The surface this minibinder covers on its target, a DUF1934 domain-containing protein from Gracilibacillus, is a stretch of beta strands and adjoining loops, with hydrophobic side chains set among polar and charged ones.

Target sequence: MAKKTPIQLKMTTEIQDEFDRDVTVVEEKGHLMENGQTTILTFQETNENNEPIDSFITIQPESISVKRSGAVSMHQKFRTQQKTENMYRHQFGSLHMETYTDQIRYQPPTEETKGELYIQYTTSLNGQPPRAHQLIIEMEK

Starting binder, 67 residues: SKKKAKKLFKEAKKVIHSNDIEKAKKILSELKKELKKSSHFDDKETYRSMIEELAEKIEELEKEKNS

Here is the predicted structure of the unmutated complex.
């Protein structure tokens, strides 16, 4: 059984298109489990209506998987220099999402240093022009 | 705010299948206001997608009017 470690996390998402730059920040408590070459990060956030969204992030040497369930439902995969696809279900509607991943970096947290997951990617929703994303998750034990 | 958002998305989906440019522009303006008010990533993503779709439809209708 892998060690389950409580952490404090800060997730910052920056989205940029031709005219707009937008930043969202989530700060939550979560858990980290490390088992061989796989790390699992879990946390829960709430939307503006206090509805929960559970995040289950799997970090592996060649890929990241982000599964979110509750007020939204999605299973997004990130593979460096590759395109992936998923459905993105929200209470206002469902969207077909295409993701192209430019870069992934992961530094696990230690008792003395912050961890960081960094993903640079673009998404296209329903075939629309892609938007650039920068996702940063900072983790403290 | 959840009921208002659902109603706005329903109206946006309806107007995309119409030729009512003025109503489409009004709904586009309301979607942009809601995007600025929203603080949650997922809500913002759905607003951005609908804004893009509606803007594209308006551009199509304006070209047909001027052709």

All structures and binding outcomes here come from prediction, and none has been measured. Each step changes binder residues in the running best, which at first is the starting design.

Q: Binder S49, in helix 3, lies against target L95 and L125 and hydrogen-bonds to Q128. What does S49A do?

A: It is predicted to be neutral, so serine stays. Alanine keeps both leucine contacts and the backbone hydrogen bond to Q128, suggesting that the hydroxyl adds little.

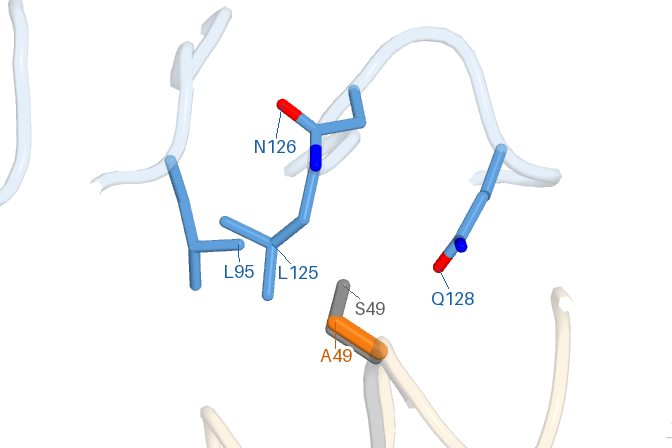
S49A, with the old side chain gray, the new one orange, and target L95, L125 and Q128 blue. Each close-up shows one of several predicted models, with close polar atoms joined by dashes; the discussion ignores those that don't recur across predictions.

Q: Further along helix 3, E52 rests on target loop residues Q128 and P129. How does E52M fare?

A: The prediction is deleterious. Methionine touches the same residues, and binder E45 gains a salt bridge to target R131, so the contacts do not explain the decline.

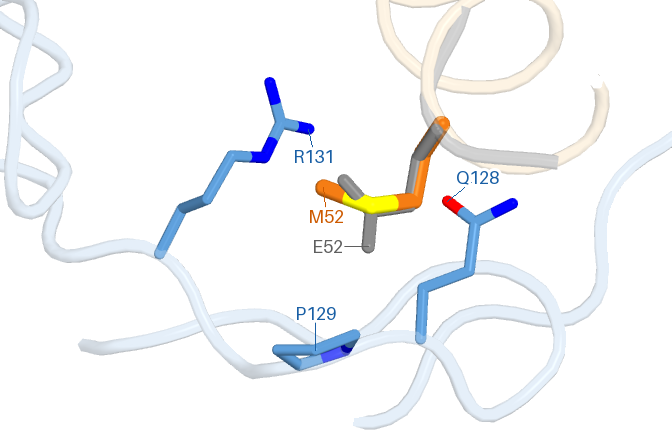
E52M beside target Q128, P129 and R131.

Q: In helix 3, F41 covers target T13, I15, T24 and H133, while binder E45 meets target Y88 and binder E52 meets target Q128 and P129. What about F41E+E45L+E52R?

A: This set is predicted to be strongly deleterious. Binder E41 loses target T24 and H133, and L45 adds target L125. Binder R52 pairs with target E18 but approaches the positive R131. Placing a carboxylate on a partly hydrophobic patch may be costly, though no change is isolated.

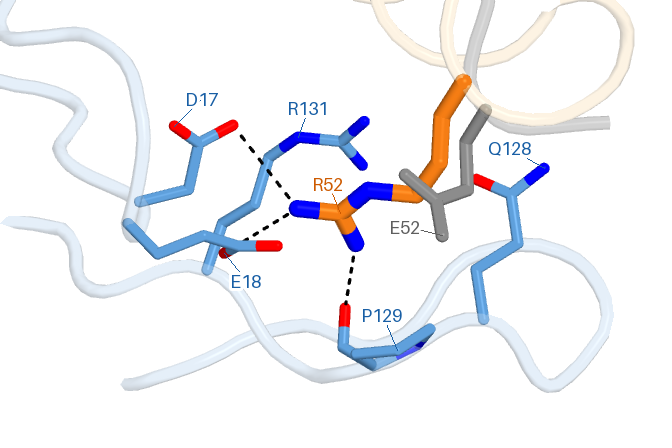
E52R among target E18, Q128, P129 and R131.

Q: Binder D42, early in helix 3, forms a salt bridge with target R68, touches V72 and hydrogen-bonds to Y88. What follows from D42N?

A: A strongly deleterious effect is predicted. Asparagine makes only a backbone hydrogen bond to Y88. Since the two side chains are similar in size, the negative charge facing R68 probably matters.

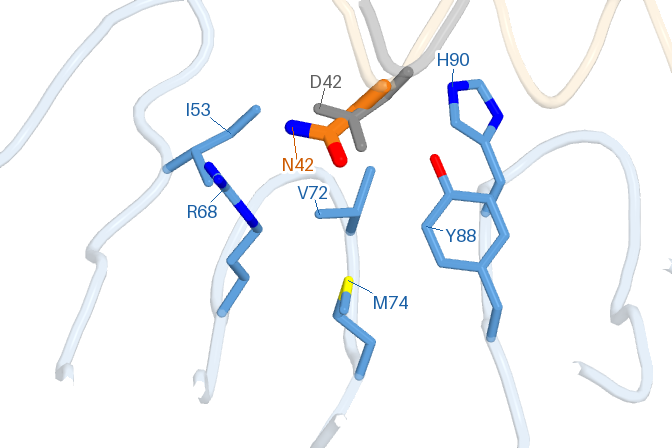
D42N with target R68, V72 and Y88.

Q: Binder F9, in helix 1, touches target F92. Binder D43 hydrogen-bonds to target H90 near E48, and binder S49 meets target L95, L125 and Q128. How does F9L+D43E+S49N turn out?

A: It is predicted to be strongly deleterious. The model finds no reliable placement for the binder, leaving no contacts from which to assign a cause.

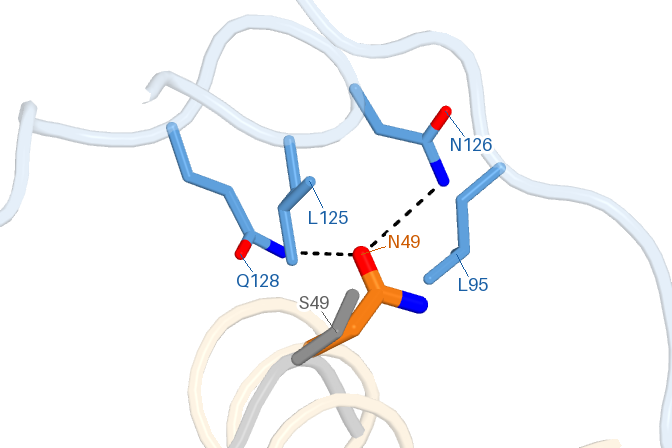
S49N near target L95, L125 and Q128.

Q: Binder K6, in helix 1, leans on target F92, while binder D42 and K44 pair with target R68 and D22, respectively. What does K6L+D42Y+K44I bring?

A: The predicted effect is strongly deleterious, and the binding arrangement becomes uncertain. Losing the D42 charge could suffice, judging by D42N, but the other changes may contribute.

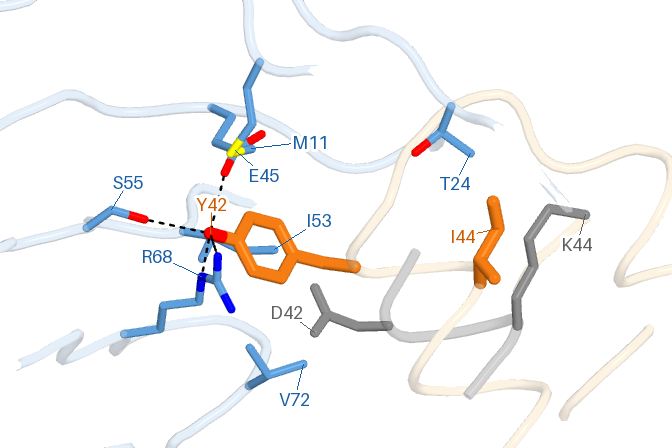
D42Y and K44I with target T24, R68 and V72.

Q: Binder K2, in helix 1, pairs with target E51 and touches N49 and Q91. Binder D43 bonds to target H90, and binder K44 meets target D22 and T24. What happens with K2I+D43N+K44Y?

A: Together they are predicted to be strongly deleterious. No dependable pose emerges, so blaming the loss of the lysine salt bridges is only a guess.

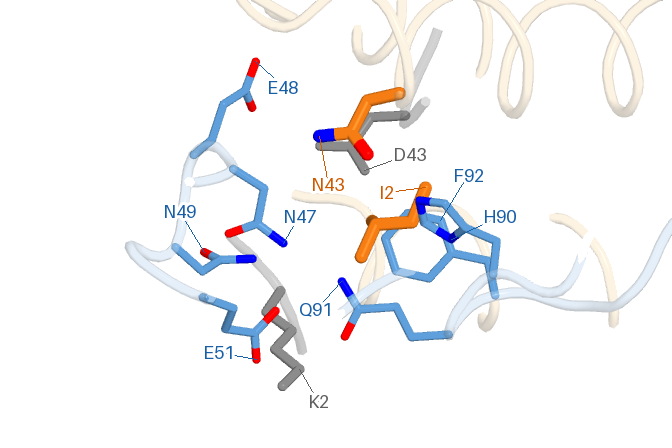
K2I and D43N, overlaid on the running best's pose, with target E48, E51, H90 and Q91.

Q: Binder K2 pairs with target E51, binder F41 covers the target patch around I15, and binder E45 touches target Y88. Where does K2E+F41R+E45Q lead?

A: It comes out neutral in prediction and is not kept. Binder E2 sits near the like-charged target E51, R41 forms a salt bridge with the target's E45, and binder Q45 reaches target I15, Y88 and L125. Gains may offset losses.

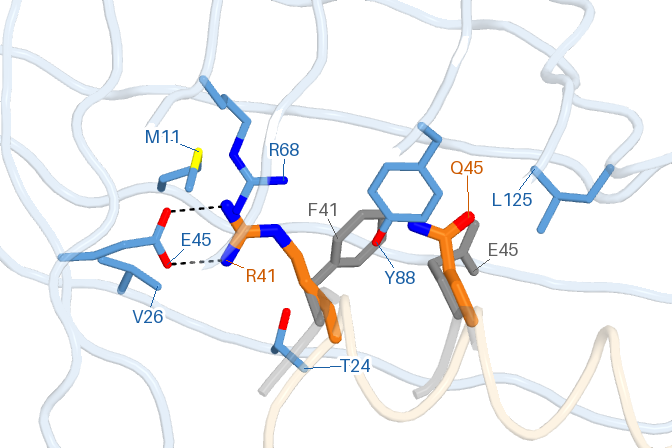
F41R and E45Q with target E45, R68, Y88 and L125.

Q: Binder K2 pairs with target E51, its helix 1 neighbor A5 touches target F92, and binder E52 meets target Q128 and P129. What of K2R+A5F+E52I?

A: The combination is predicted to be strongly deleterious. Arginine preserves the salt bridge, but F5 finds no lasting contact, I52 loses target P129, and binder F9 leaves target F92. The added bulk may disturb how helix 1 sits, though it is not tested alone.

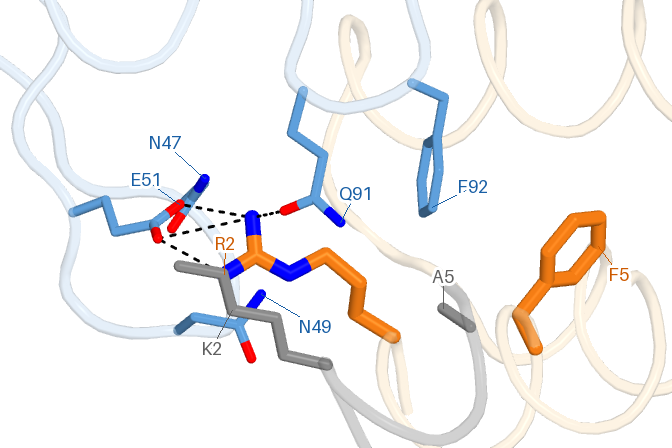
K2R and A5F beside target N49, E51, Q91 and F92.

Q: Binder T46, in helix 3, touches target H90. What is the effect of T46F?

A: It is predicted to be beneficial and joins the running best. The ring lies against target Y88, H90, F92, G93, S94 and L95, and binder D43 and Y47 now reach target F92 too. A large aromatic side chain probably fills a hollow that threonine leaves mostly empty.

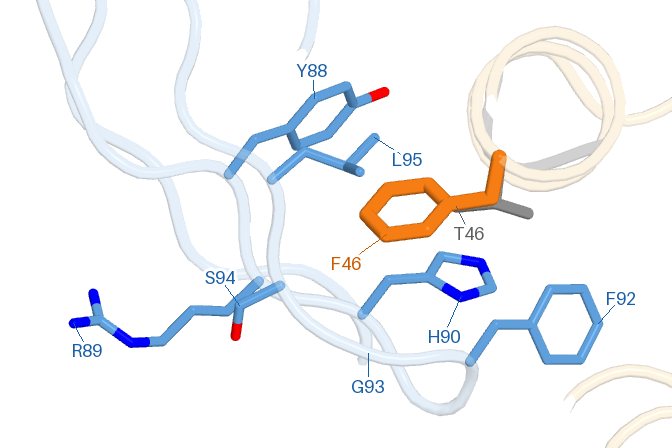
T46F with target Y88, H90, F92, G93, S94 and L95.

Q: In the binder's loop, S38 hydrogen-bonds to target E48, and H40 touches target N47 and E48. Binder E52 rests on target Q128 and P129. How does S38F+H40Q+E52Y compare?

A: The prediction is neutral, leaving the running best unchanged. Binder F38 trades the hydrogen bond for contact with target F92, while Q40 and Y52 keep their predecessors' partners, which may explain the tolerance.

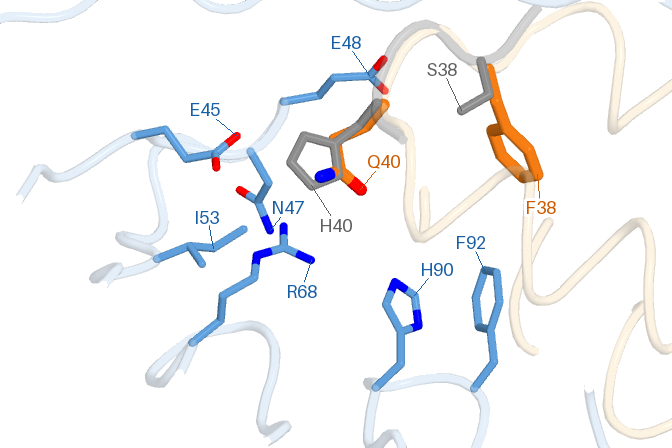
H40Q and S38F near target N47, E48 and F92.

Q: Binder F46 contacts the target hollow running from Y88 to L95. What does F46I do?

A: Isoleucine is predicted to be deleterious. It retains target H90, F92, G93 and L95 but misses Y88 and S94. A smaller, branched side chain apparently cannot span the same surface.

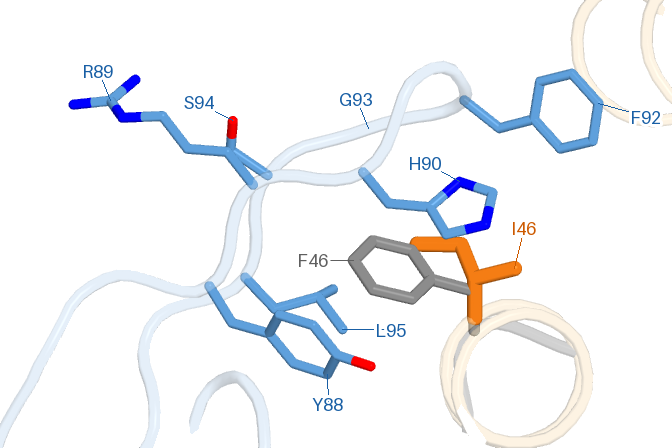
F46I with target Y88, H90, F92, S94 and L95.

Q: Binder F46 occupies that hollow, while later in helix 3, E53 grazes target Q128 and binder E56 has no consistent partner. What about F46L+E53N+E56Q?

A: A deleterious result is predicted. Leucine reaches only target H90 and F92, and the new amides merely brush the target. Losing the ring is the likeliest cause, given F46I, although the other changes may share the blame.

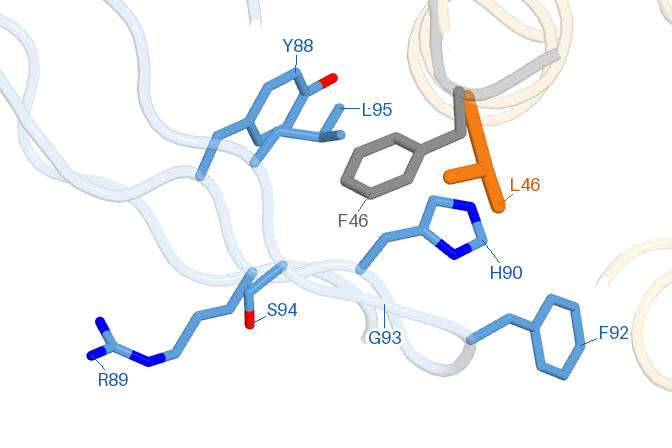
F46L with target Y88, H90, F92 and L95.

Q: Binder H40 touches target N47 and E48, and binder D43 meets target H90 and F92. Binder E45 now contacts target Y88, L125 and H133. How does H40Y+D43P+E45V fare?

A: It is predicted to be neutral and is set aside. Tyrosine stays against target N47 and E48, proline touches E48, and valine keeps only Y88. The binder loop's hydrogen bonds to E48 vanish, perhaps offset by a new salt bridge from binder R48 to target D17.

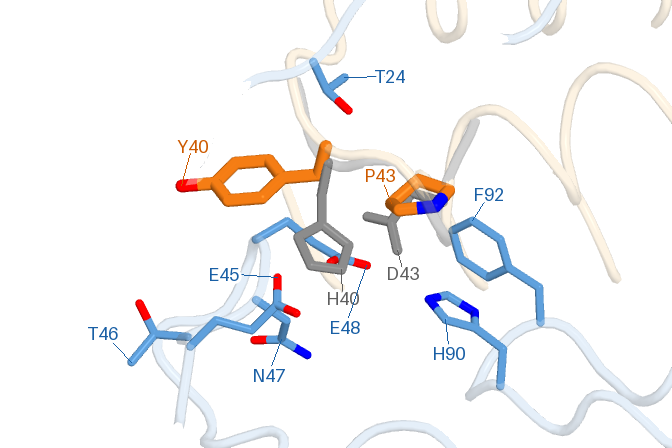
H40Y and D43P near target N47, E48, H90 and F92.

Q: Binder E45 lies against target Y88 and L125 and hydrogen-bonds to H133. What follows from E45K?

A: The charge reversal is predicted to be strongly deleterious. Lysine keeps those contacts, and only binder F41's contact with target T24 is lost, so contacts explain little. Positive charge may be unwelcome near target R131, with which the glutamate pairs in some variants.

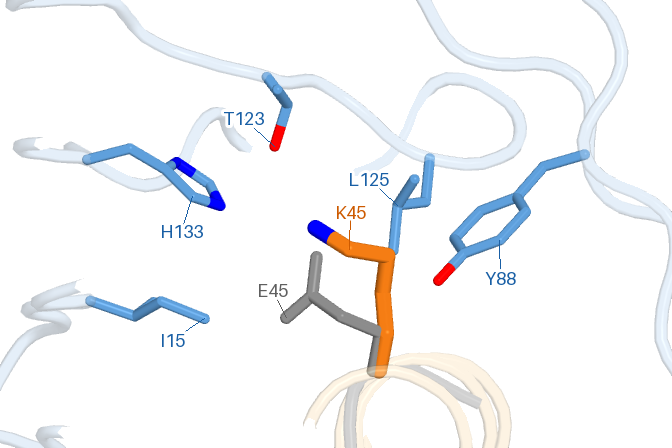
E45K among target I15, Y88, L125 and H133.

Q: Binder F9 touches target F92, binder D43 bonds to target H90 close to E48, and binder E52 rests on target Q128 and P129. What does F9V+D43Q+E52Y do?

A: The set is predicted to be beneficial and is carried forward. Valine still touches target F92, glutamine meets E48 and F92, and tyrosine covers Q128 and P129. Relief of repulsion with target E48 may outweigh the hydrogen bonds lost to H90 and E48, but no single change can take the credit.

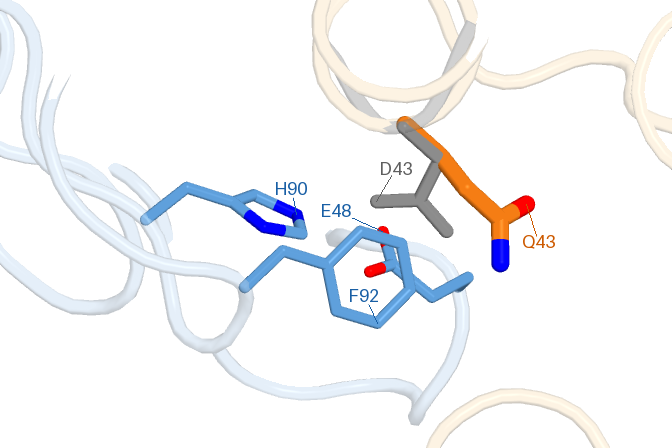
D43Q beside target E48, H90 and F92.

The overall best design carries F9V+D43Q+T46F+E52Y. It is predicted to be far better than the start, with a confidently modelled interface.

Final sequence: SKKKAKKLVKEAKKVIHSNDIEKAKKILSELKKELKKSSHFDQKEFYRSMIYELAEKIEELEKEKNS

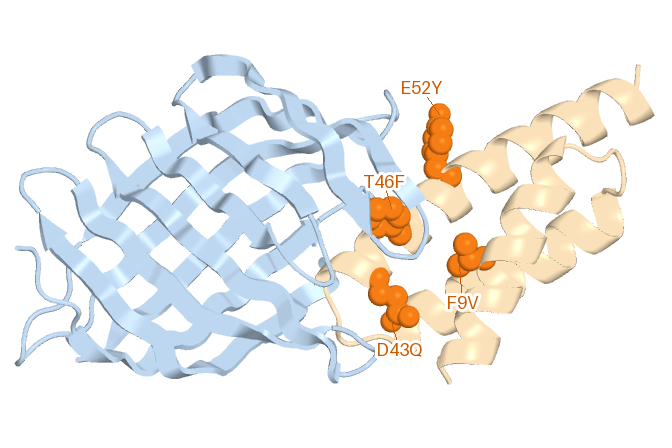
The final complex, with the target pale blue, the binder pale orange, and side chains that differ from the start as orange spheres.

The predictions favor a binder whose helix 3 carries the interface. The clearest preferences are an aromatic ring at position 46, filling the target hollow from Y88 to L95, and aspartate at 42, facing target R68. A small residue, serine or alanine, fits at 49. The best design also keeps F41 over target I15, K44 and R48 paired with target D22, and K2 paired with target E51, though none is tested alone. Valine at 9, glutamine at 43 and tyrosine at 52 are favored as a group. The predictions argue against removing the charge at binder position 42, and against lysine at 45, smaller aliphatic side chains at 46 and methionine at 52.